Designing a small protein against a GYD domain

The site on this GYD domain-containing protein from Nitrosopumilus sp. posed a mixed chemical problem. The exposed edge of a beta strand offered backbone groups for hydrogen bonding, hydrophobic side chains lay between that strand and a helix, and charged residues stood around the rim. A binder had to meet all of these with one fold, and the starting candidate was a minibinder of 82 residues.

Target sequence: MVKFIVSIQPTVANGNSMIRDLKAVRNLEKEFKKFNAEAIYFYEFNGNKTFDIVMDIPKGSSMPEIVDPMFKKFKARITFQSVSTMDDLKKEIAKKEKKRESRSS

Starting binder sequence: MIEVYMEEPVKLADDFYRVTVEIYFDGEELFAVRFSSDTDDKKELKKEALEYLRILKDAIGKYLENIDNIEIGDIKNGKIVN

All structures and outcomes described here were computed, and none was tested by experiment.

In the starting model, the binder's fourth strand ran along the target's edge, with binder Ala32 and Arg34 making backbone hydrogen bonds to target Ile78, Phe80 and Ser82. The binder's first helix laid Tyr52, Ile55, Leu56, Ala59 and Ile60 over a surface that included target Val2, Phe4, Ile57, Ile66, Val67 and Phe80. At the rim, binder Glu29 formed a salt bridge with target Arg77. Each step made two mutations in the binder and was judged against the best design so far, which changed only when a variant improved on it.

Step 1 introduced p.Asp58Met and p.Ala59Asp, which were predicted to destabilize the complex severely. Both lay in the first helix, where Met58 settled against target Ser62 and Met63. Ala59 had nestled among target Met63, Ile66 and Phe80, with backbone hydrogen bonds to Ile66 and Val67. Aspartate still hydrogen-bonded to the Ile66 backbone but lost Met63 and Phe80. Placing a charge in such nonpolar surroundings was the likelier cost.

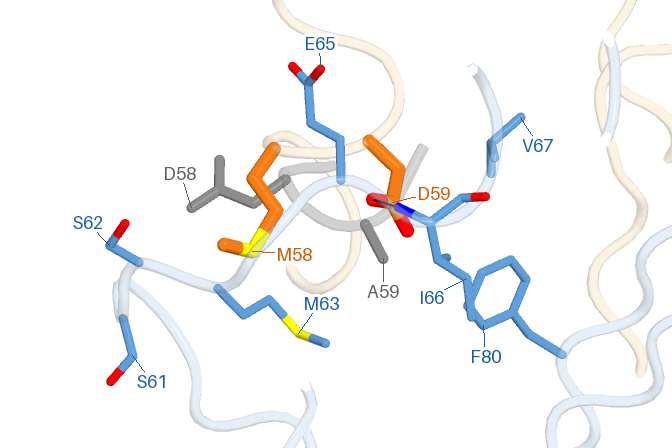
Mutations p.Ala59Asp and p.Asp58Met near target Ser62, Met63, Ile66, Val67 and Phe80, with old side chains in gray, new ones in orange and target residues in blue. In every panel, a dashed line is a polar contact in that particular model; a bond that most other predictions lack is treated as absent in the text.

In step 2, p.Phe35Tyr and p.Leu56Phe brought a large predicted destabilization, and the binder could no longer be placed reliably. Leu56 had fitted against target Phe4, Ile57 and Phe80, where an aromatic ring may have been the wrong shape. Phe35, on the pairing strand, had only grazed target Gln81 and Ser82. Either change could have been responsible.

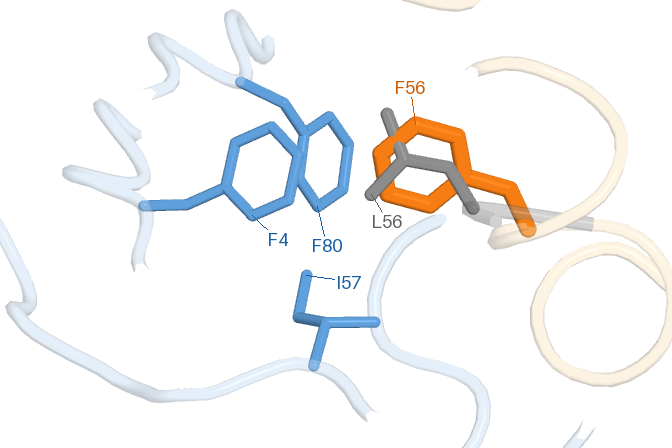
Mutation p.Leu56Phe with target Phe4, Ile57 and Phe80.

Step 3 paired p.Phe31Met with p.Ala32Gly and left predicted stability about the same. Phe31 had reached target Val67, Ile78 and Phe80, whereas methionine reached only Phe80. Gly32 kept the hydrogen bonds to target Ile78 and Phe80, since these came from the main chain. The ring at position 31 seemed dispensable.

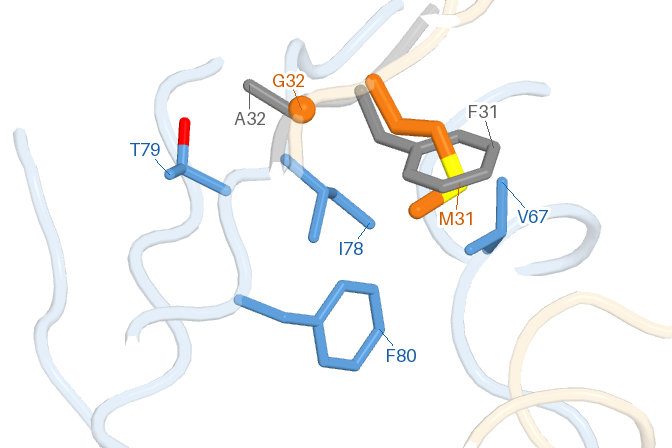
Mutations p.Phe31Met and p.Ala32Gly beside target Val67, Ile78, Thr79 and Phe80.

The mutations of step 4, p.Glu29Gln and p.Ile55Met, were predicted to destabilize the complex greatly. Glutamine resembles glutamate in shape but has no charge, and the salt bridge to target Arg77 disappeared. Met55 kept isoleucine's contacts with target Val2 and Lys59 and added Phe4, while binder Ala59 lost touch with target Ile66 and Phe80. The missing charge and a shifted helix were both plausible causes.

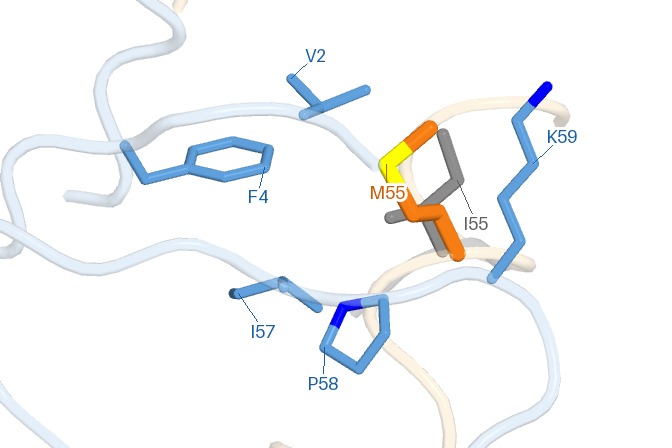
Mutation p.Ile55Met near target Val2, Phe4, Ile57 and Lys59.

Step 5 made p.Asp15Glu and p.Phe31Ala, and together they were predicted to stabilize the complex. The loop residue Asp15 had hydrogen-bonded through the backbone with target Lys96, but Glu15 found no lasting partner. Ala31 retained target Val67 and gave up Ile78 and Phe80. These losses did not explain the gain, although removing a bulky ring might have eased the fit. The variant became the best design so far, and both mutations were carried forward.

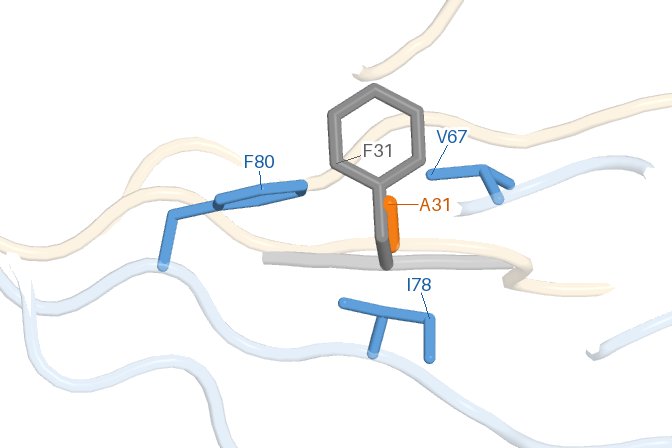
Mutation p.Phe31Ala facing target Val67, Ile78 and Phe80.

With p.Phe35Ile and p.Asp38Arg in step 6, the complex was predicted to be far less stable, and no dependable arrangement emerged. Asp38 had sat in a loop just within reach of target Lys96, so arginine may have brought like charges together. Phe35 had hardly met the target, but its replacement could have disturbed the binder's own fold.

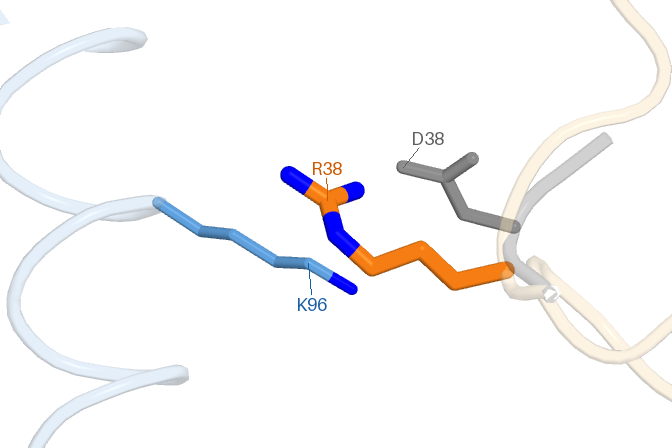
Mutation p.Asp38Arg near target Lys96, with the variant superimposed on the earlier design's pose.

Step 7 combined p.Arg34Glu and p.Leu56Met, with a severe predicted destabilization. Again the binder's position was uncertain. Arg34 had lain against target Gln81 while its backbone paired with Phe80 and Ser82, and glutamate reversed its charge. Methionine kept position 56 hydrophobic but lacked leucine's branch. Taken with step 2, this hinted that target Phe4, Ile57 and Phe80 selected for shape as well as hydrophobicity.

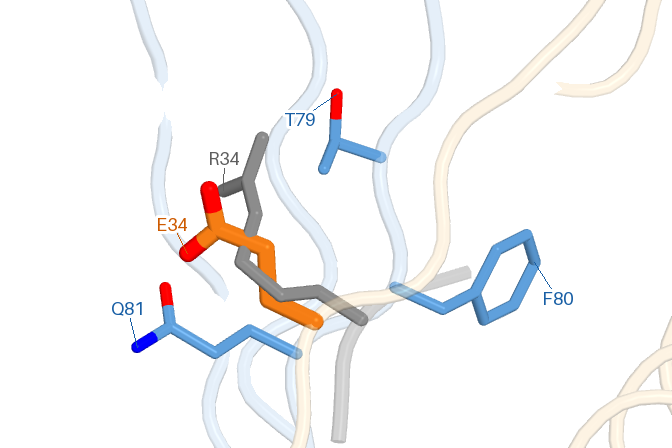
Mutation p.Arg34Glu across from target Thr79, Phe80 and Gln81.

Neither stabilization nor destabilization was predicted for p.Glu28Ala and p.Asp58Gly in step 8. In the best design so far, the strand residue Glu28 leaned on target Phe71, and Asp58 hydrogen-bonded to the backbone of target Met63. Ala28 had no persistent contact, and Gly58 only skimmed the target loop around Met63. Both interactions appeared to be worth little.

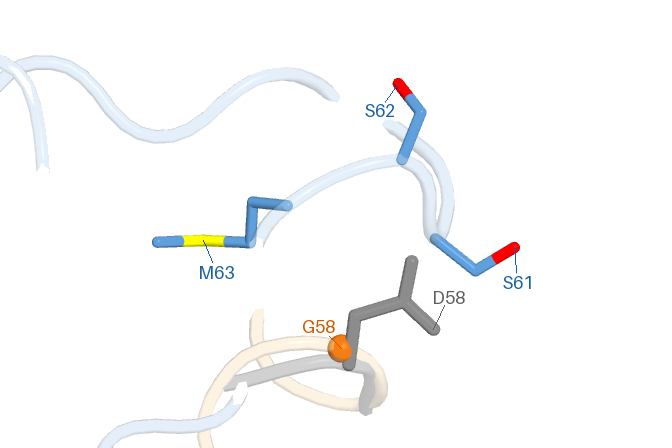
Mutation p.Asp58Gly beside target Ser61, Ser62 and Met63.

Step 9 introduced p.Leu30Phe and p.Val33Tyr, which were predicted to destabilize the complex strongly. The new rings kept the old partners, target Val67 and Phe71 for position 30 and Phe80 for position 33. Binder Arg34 gained a hydrogen bond to target Ser82, while binder Tyr63 lost contact with target Val67. So modest a rearrangement hardly accounted for the outcome, though crowding along the strand was possible.

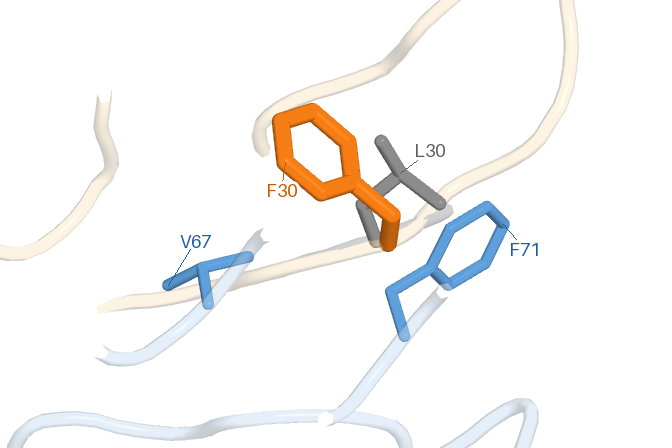
Mutation p.Leu30Phe against target Val67 and Phe71.

In step 10, p.Glu28Met and p.Gly61Lys were predicted to destabilize the complex. Met28 rested on target Phe71 as glutamate had. Lys61 pressed against target Glu65, which glycine had scarcely reached, but formed no salt bridge. Gly61 occupied the loop between the binder's helices, and because glycine can adopt backbone angles that strain other residues, its loss may have outweighed the new contact.

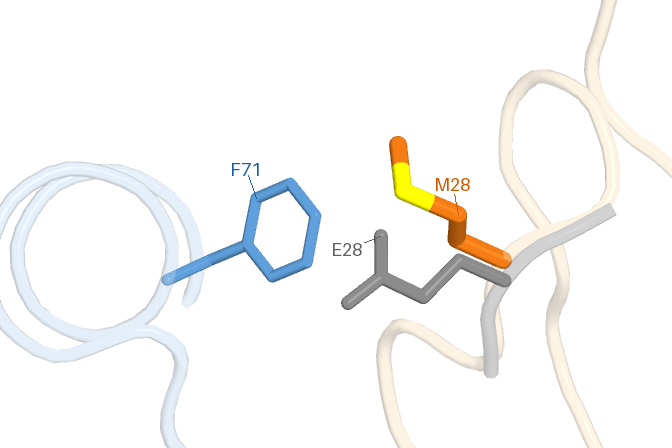
Mutation p.Glu28Met next to target Phe71.

Step 11 tried p.Ala32Ser and p.Arg34Asn, and predicted stability was essentially unchanged. Both residues preserved the backbone pairing. Ser32 added a hydrogen bond to target Thr79, and Asn34 added one to target Gln81. Exposed polar groups already bond to water, which may be why the new partners brought no net benefit.

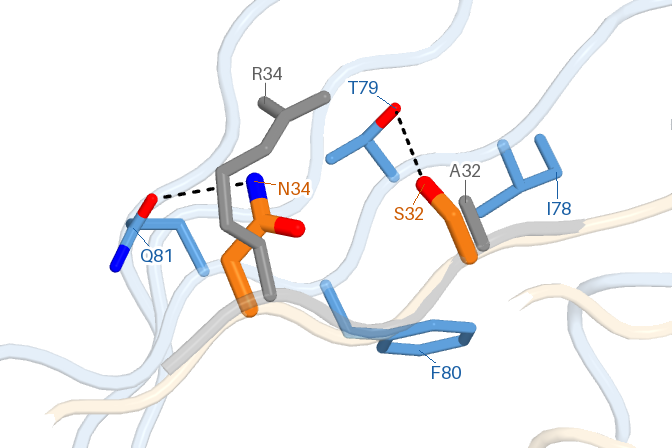
Mutations p.Arg34Asn and p.Ala32Ser along the target strand from Ile78 to Gln81.

A large destabilization was predicted in step 12, for p.Ser36Thr and p.Ala59Glu. Position 36 stayed at the fringe of target Ser82. Glu59 kept alanine's contacts and extended to target Ile57, while binder Asp58 lost its hydrogen bond to target Met63. As in step 1, a carboxylate had entered a hydrophobic recess, probably shedding water without finding a countercharge.

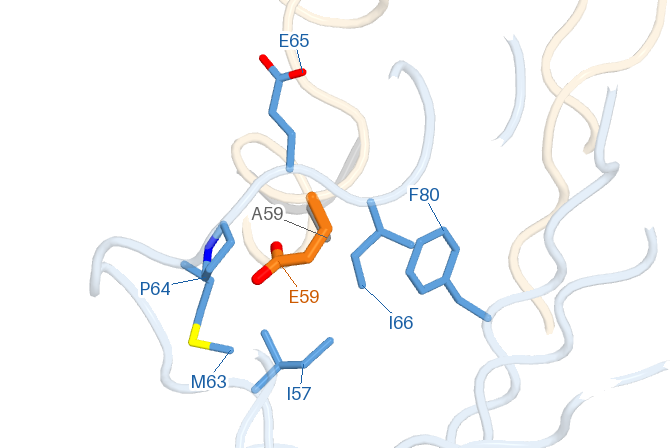
Mutation p.Ala59Glu among target Ile57, Met63, Ile66 and Phe80.

Step 13 made p.Asp58Ala and p.Ala59Val, with no appreciable effect on predicted stability. Ala58 exchanged the hydrogen bond to target Met63 for a nonpolar contact. Val59 touched the same target residues that glutamate had, including Ile57. The contrast suggested that this recess had a little spare room and objected mainly to polarity.

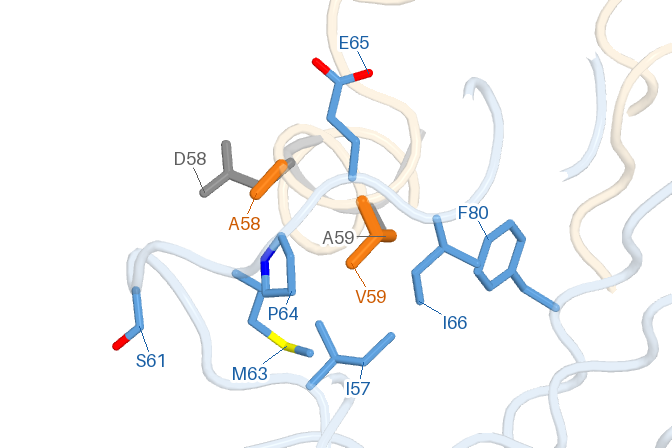
Mutations p.Ala59Val and p.Asp58Ala near target Ile57, Met63, Ile66 and Phe80.

The pair in step 14, p.Ala32Glu and p.Arg34Ile, was predicted to leave the complex about as stable as before. Glu32 formed a new salt bridge with target Arg77, and Ile34 lay across target Thr79 as well as Gln81. The backbone hydrogen bonds survived again, and apparently mattered more than the side chains at these positions.

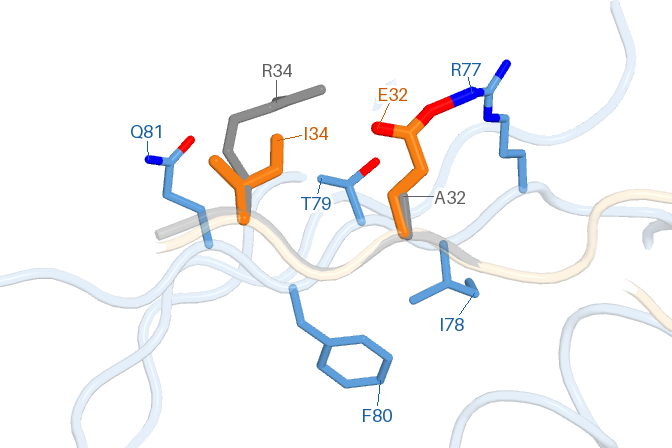
Mutations p.Arg34Ile and p.Ala32Glu beside the target strand from Arg77 to Gln81.

Step 15 repeated p.Arg34Ile, now with p.Gly61Ala, and was predicted to destabilize the complex sharply. Ile34 behaved much as before, and Ala61 made contact with target Glu65. Since the isoleucine had been tolerated alongside Glu32, suspicion fell on the loss of glycine. Even a methyl group may have strained the loop.

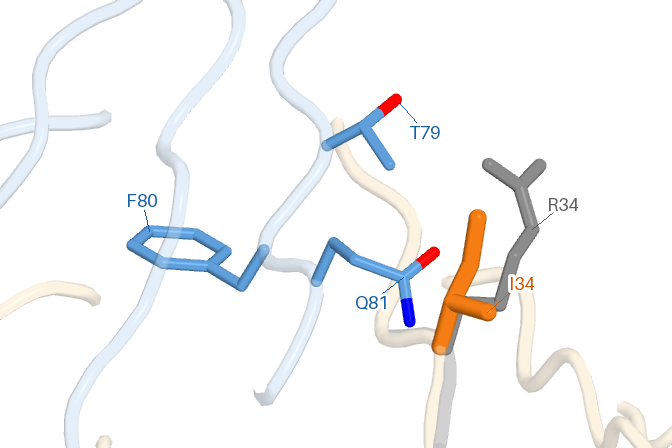
Mutation p.Arg34Ile with target Thr79, Phe80 and Gln81.

For p.Glu29Asn and p.Ile60Tyr in step 16, the prediction was a less stable complex. Neutral Asn29 lost the salt bridge to target Arg77, and a new one from binder Glu22 evidently did not rescue the variant. Tyr60 covered target Val67 and Phe80 as isoleucine had, but binder Val33 lost contact with that phenylalanine. Lost charge and added bulk could each have contributed.

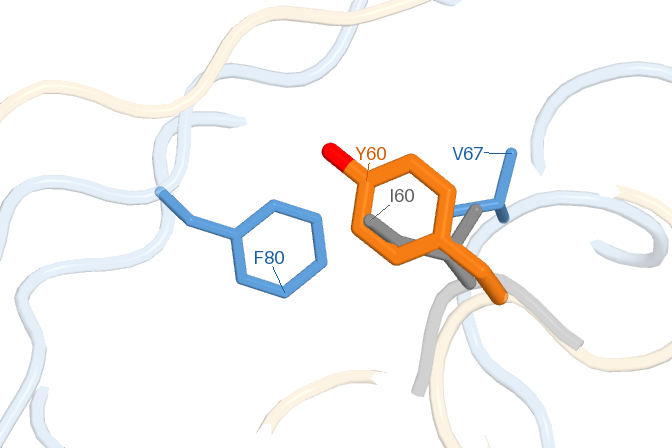
Mutation p.Ile60Tyr over target Val67 and Phe80.

Step 17 brought p.Glu29Tyr and p.Ala59Thr, which were predicted to destabilize the complex. Tyr29 only brushed target Phe71 and Arg77, giving up the salt bridge, and binder Leu30 lost a backbone hydrogen bond to target Ile78. Thr59 kept its backbone bonds but lost target Met63. Threonine is about the size of valine, so its hydroxyl may have been unwelcome in the recess.

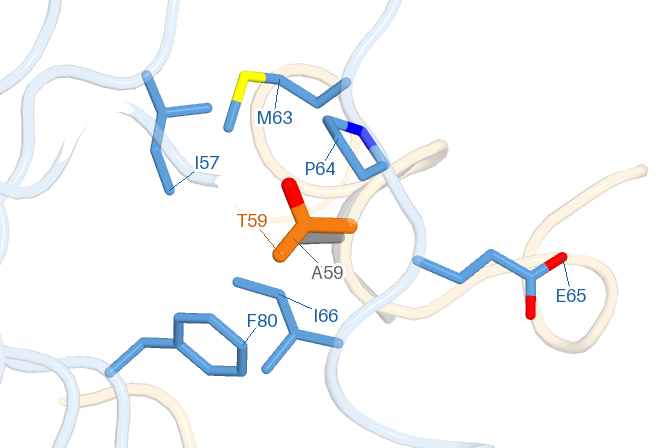
Mutation p.Ala59Thr among target Ile57, Met63, Ile66 and Phe80.

In step 18, p.Glu29Asp and p.Asp58Ala were predicted to stabilize the complex. Unlike glutamine, asparagine and tyrosine, Asp29 preserved the salt bridge to target Arg77. Ala58 gave up the hydrogen bond to target Met63 and made only glancing contacts, and binder Leu30 lost its backbone bond to target Ile78. No new interaction explained the gain, though a shorter acid might lose less freedom on binding. Alanine at 58 had brought no gain alongside Val59, but that did not settle the credit. This variant became the best design so far.

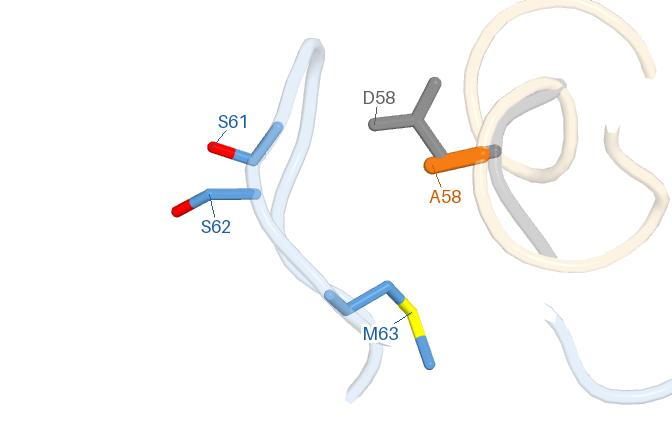
Mutation p.Asp58Ala beside target Ser61, Ser62 and Met63.

Step 19 introduced p.Phe35Trp and p.Gly61Glu, and was predicted to destabilize the complex heavily, leaving no trustworthy model of the interface. Phe35 had been marginal to target Gln81 and Ser82, and Gly61 to target Glu65, whose charge could have repelled a glutamate. Every variant that changed either position had fared poorly, suggesting that both helped shape the binder itself.

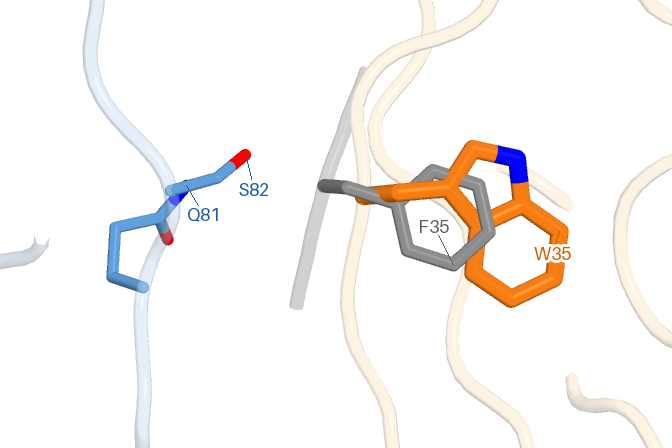
Mutation p.Phe35Trp near target Gln81 and Ser82, with the variant superimposed on the earlier design's pose.

The best design overall came from step 18 and carried p.Asp15Glu, p.Glu29Asp, p.Phe31Ala and p.Asp58Ala. It was predicted to form a more stable complex than the starting design, with a confidently modelled interface.

Final binder sequence: MIEVYMEEPVKLADEFYRVTVEIYFDGEDLAAVRFSSDTDDKKELKKEALEYLRILKAAIGKYLENIDNIEIGDIKNGKIVN

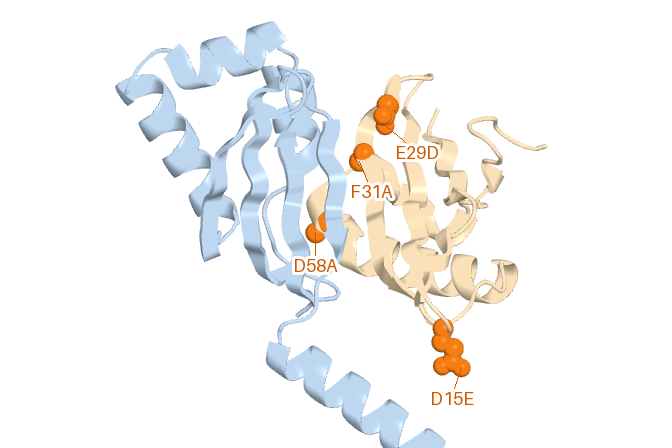
The whole final complex, with the target in pale blue, the binder in pale orange and side chains that differ from the start as orange spheres.

Although mutations always came in pairs, the predictions favored a consistent kind of binder. It paired with target Ile78, Phe80 and Ser82 through the backbone at positions 32 and 34, where several side chains were tolerated, and offered an acid at 29 to target Arg77. It covered the hydrophobic surface with binder Leu30, Val33, Tyr52, Ile55, Leu56 and Ile60, kept a small nonpolar residue at 59, and set Tyr63 against target Val67 and Asp68. Alanine sufficed at 31 and 58. The predictions disfavored polar or charged groups at 59, a neutral residue at 29, and larger rings at 30, 33, 56 or 60. They also argued for keeping binder Leu56, and for leaving binder Phe35 and Gly61 alone despite how little those two touched the target.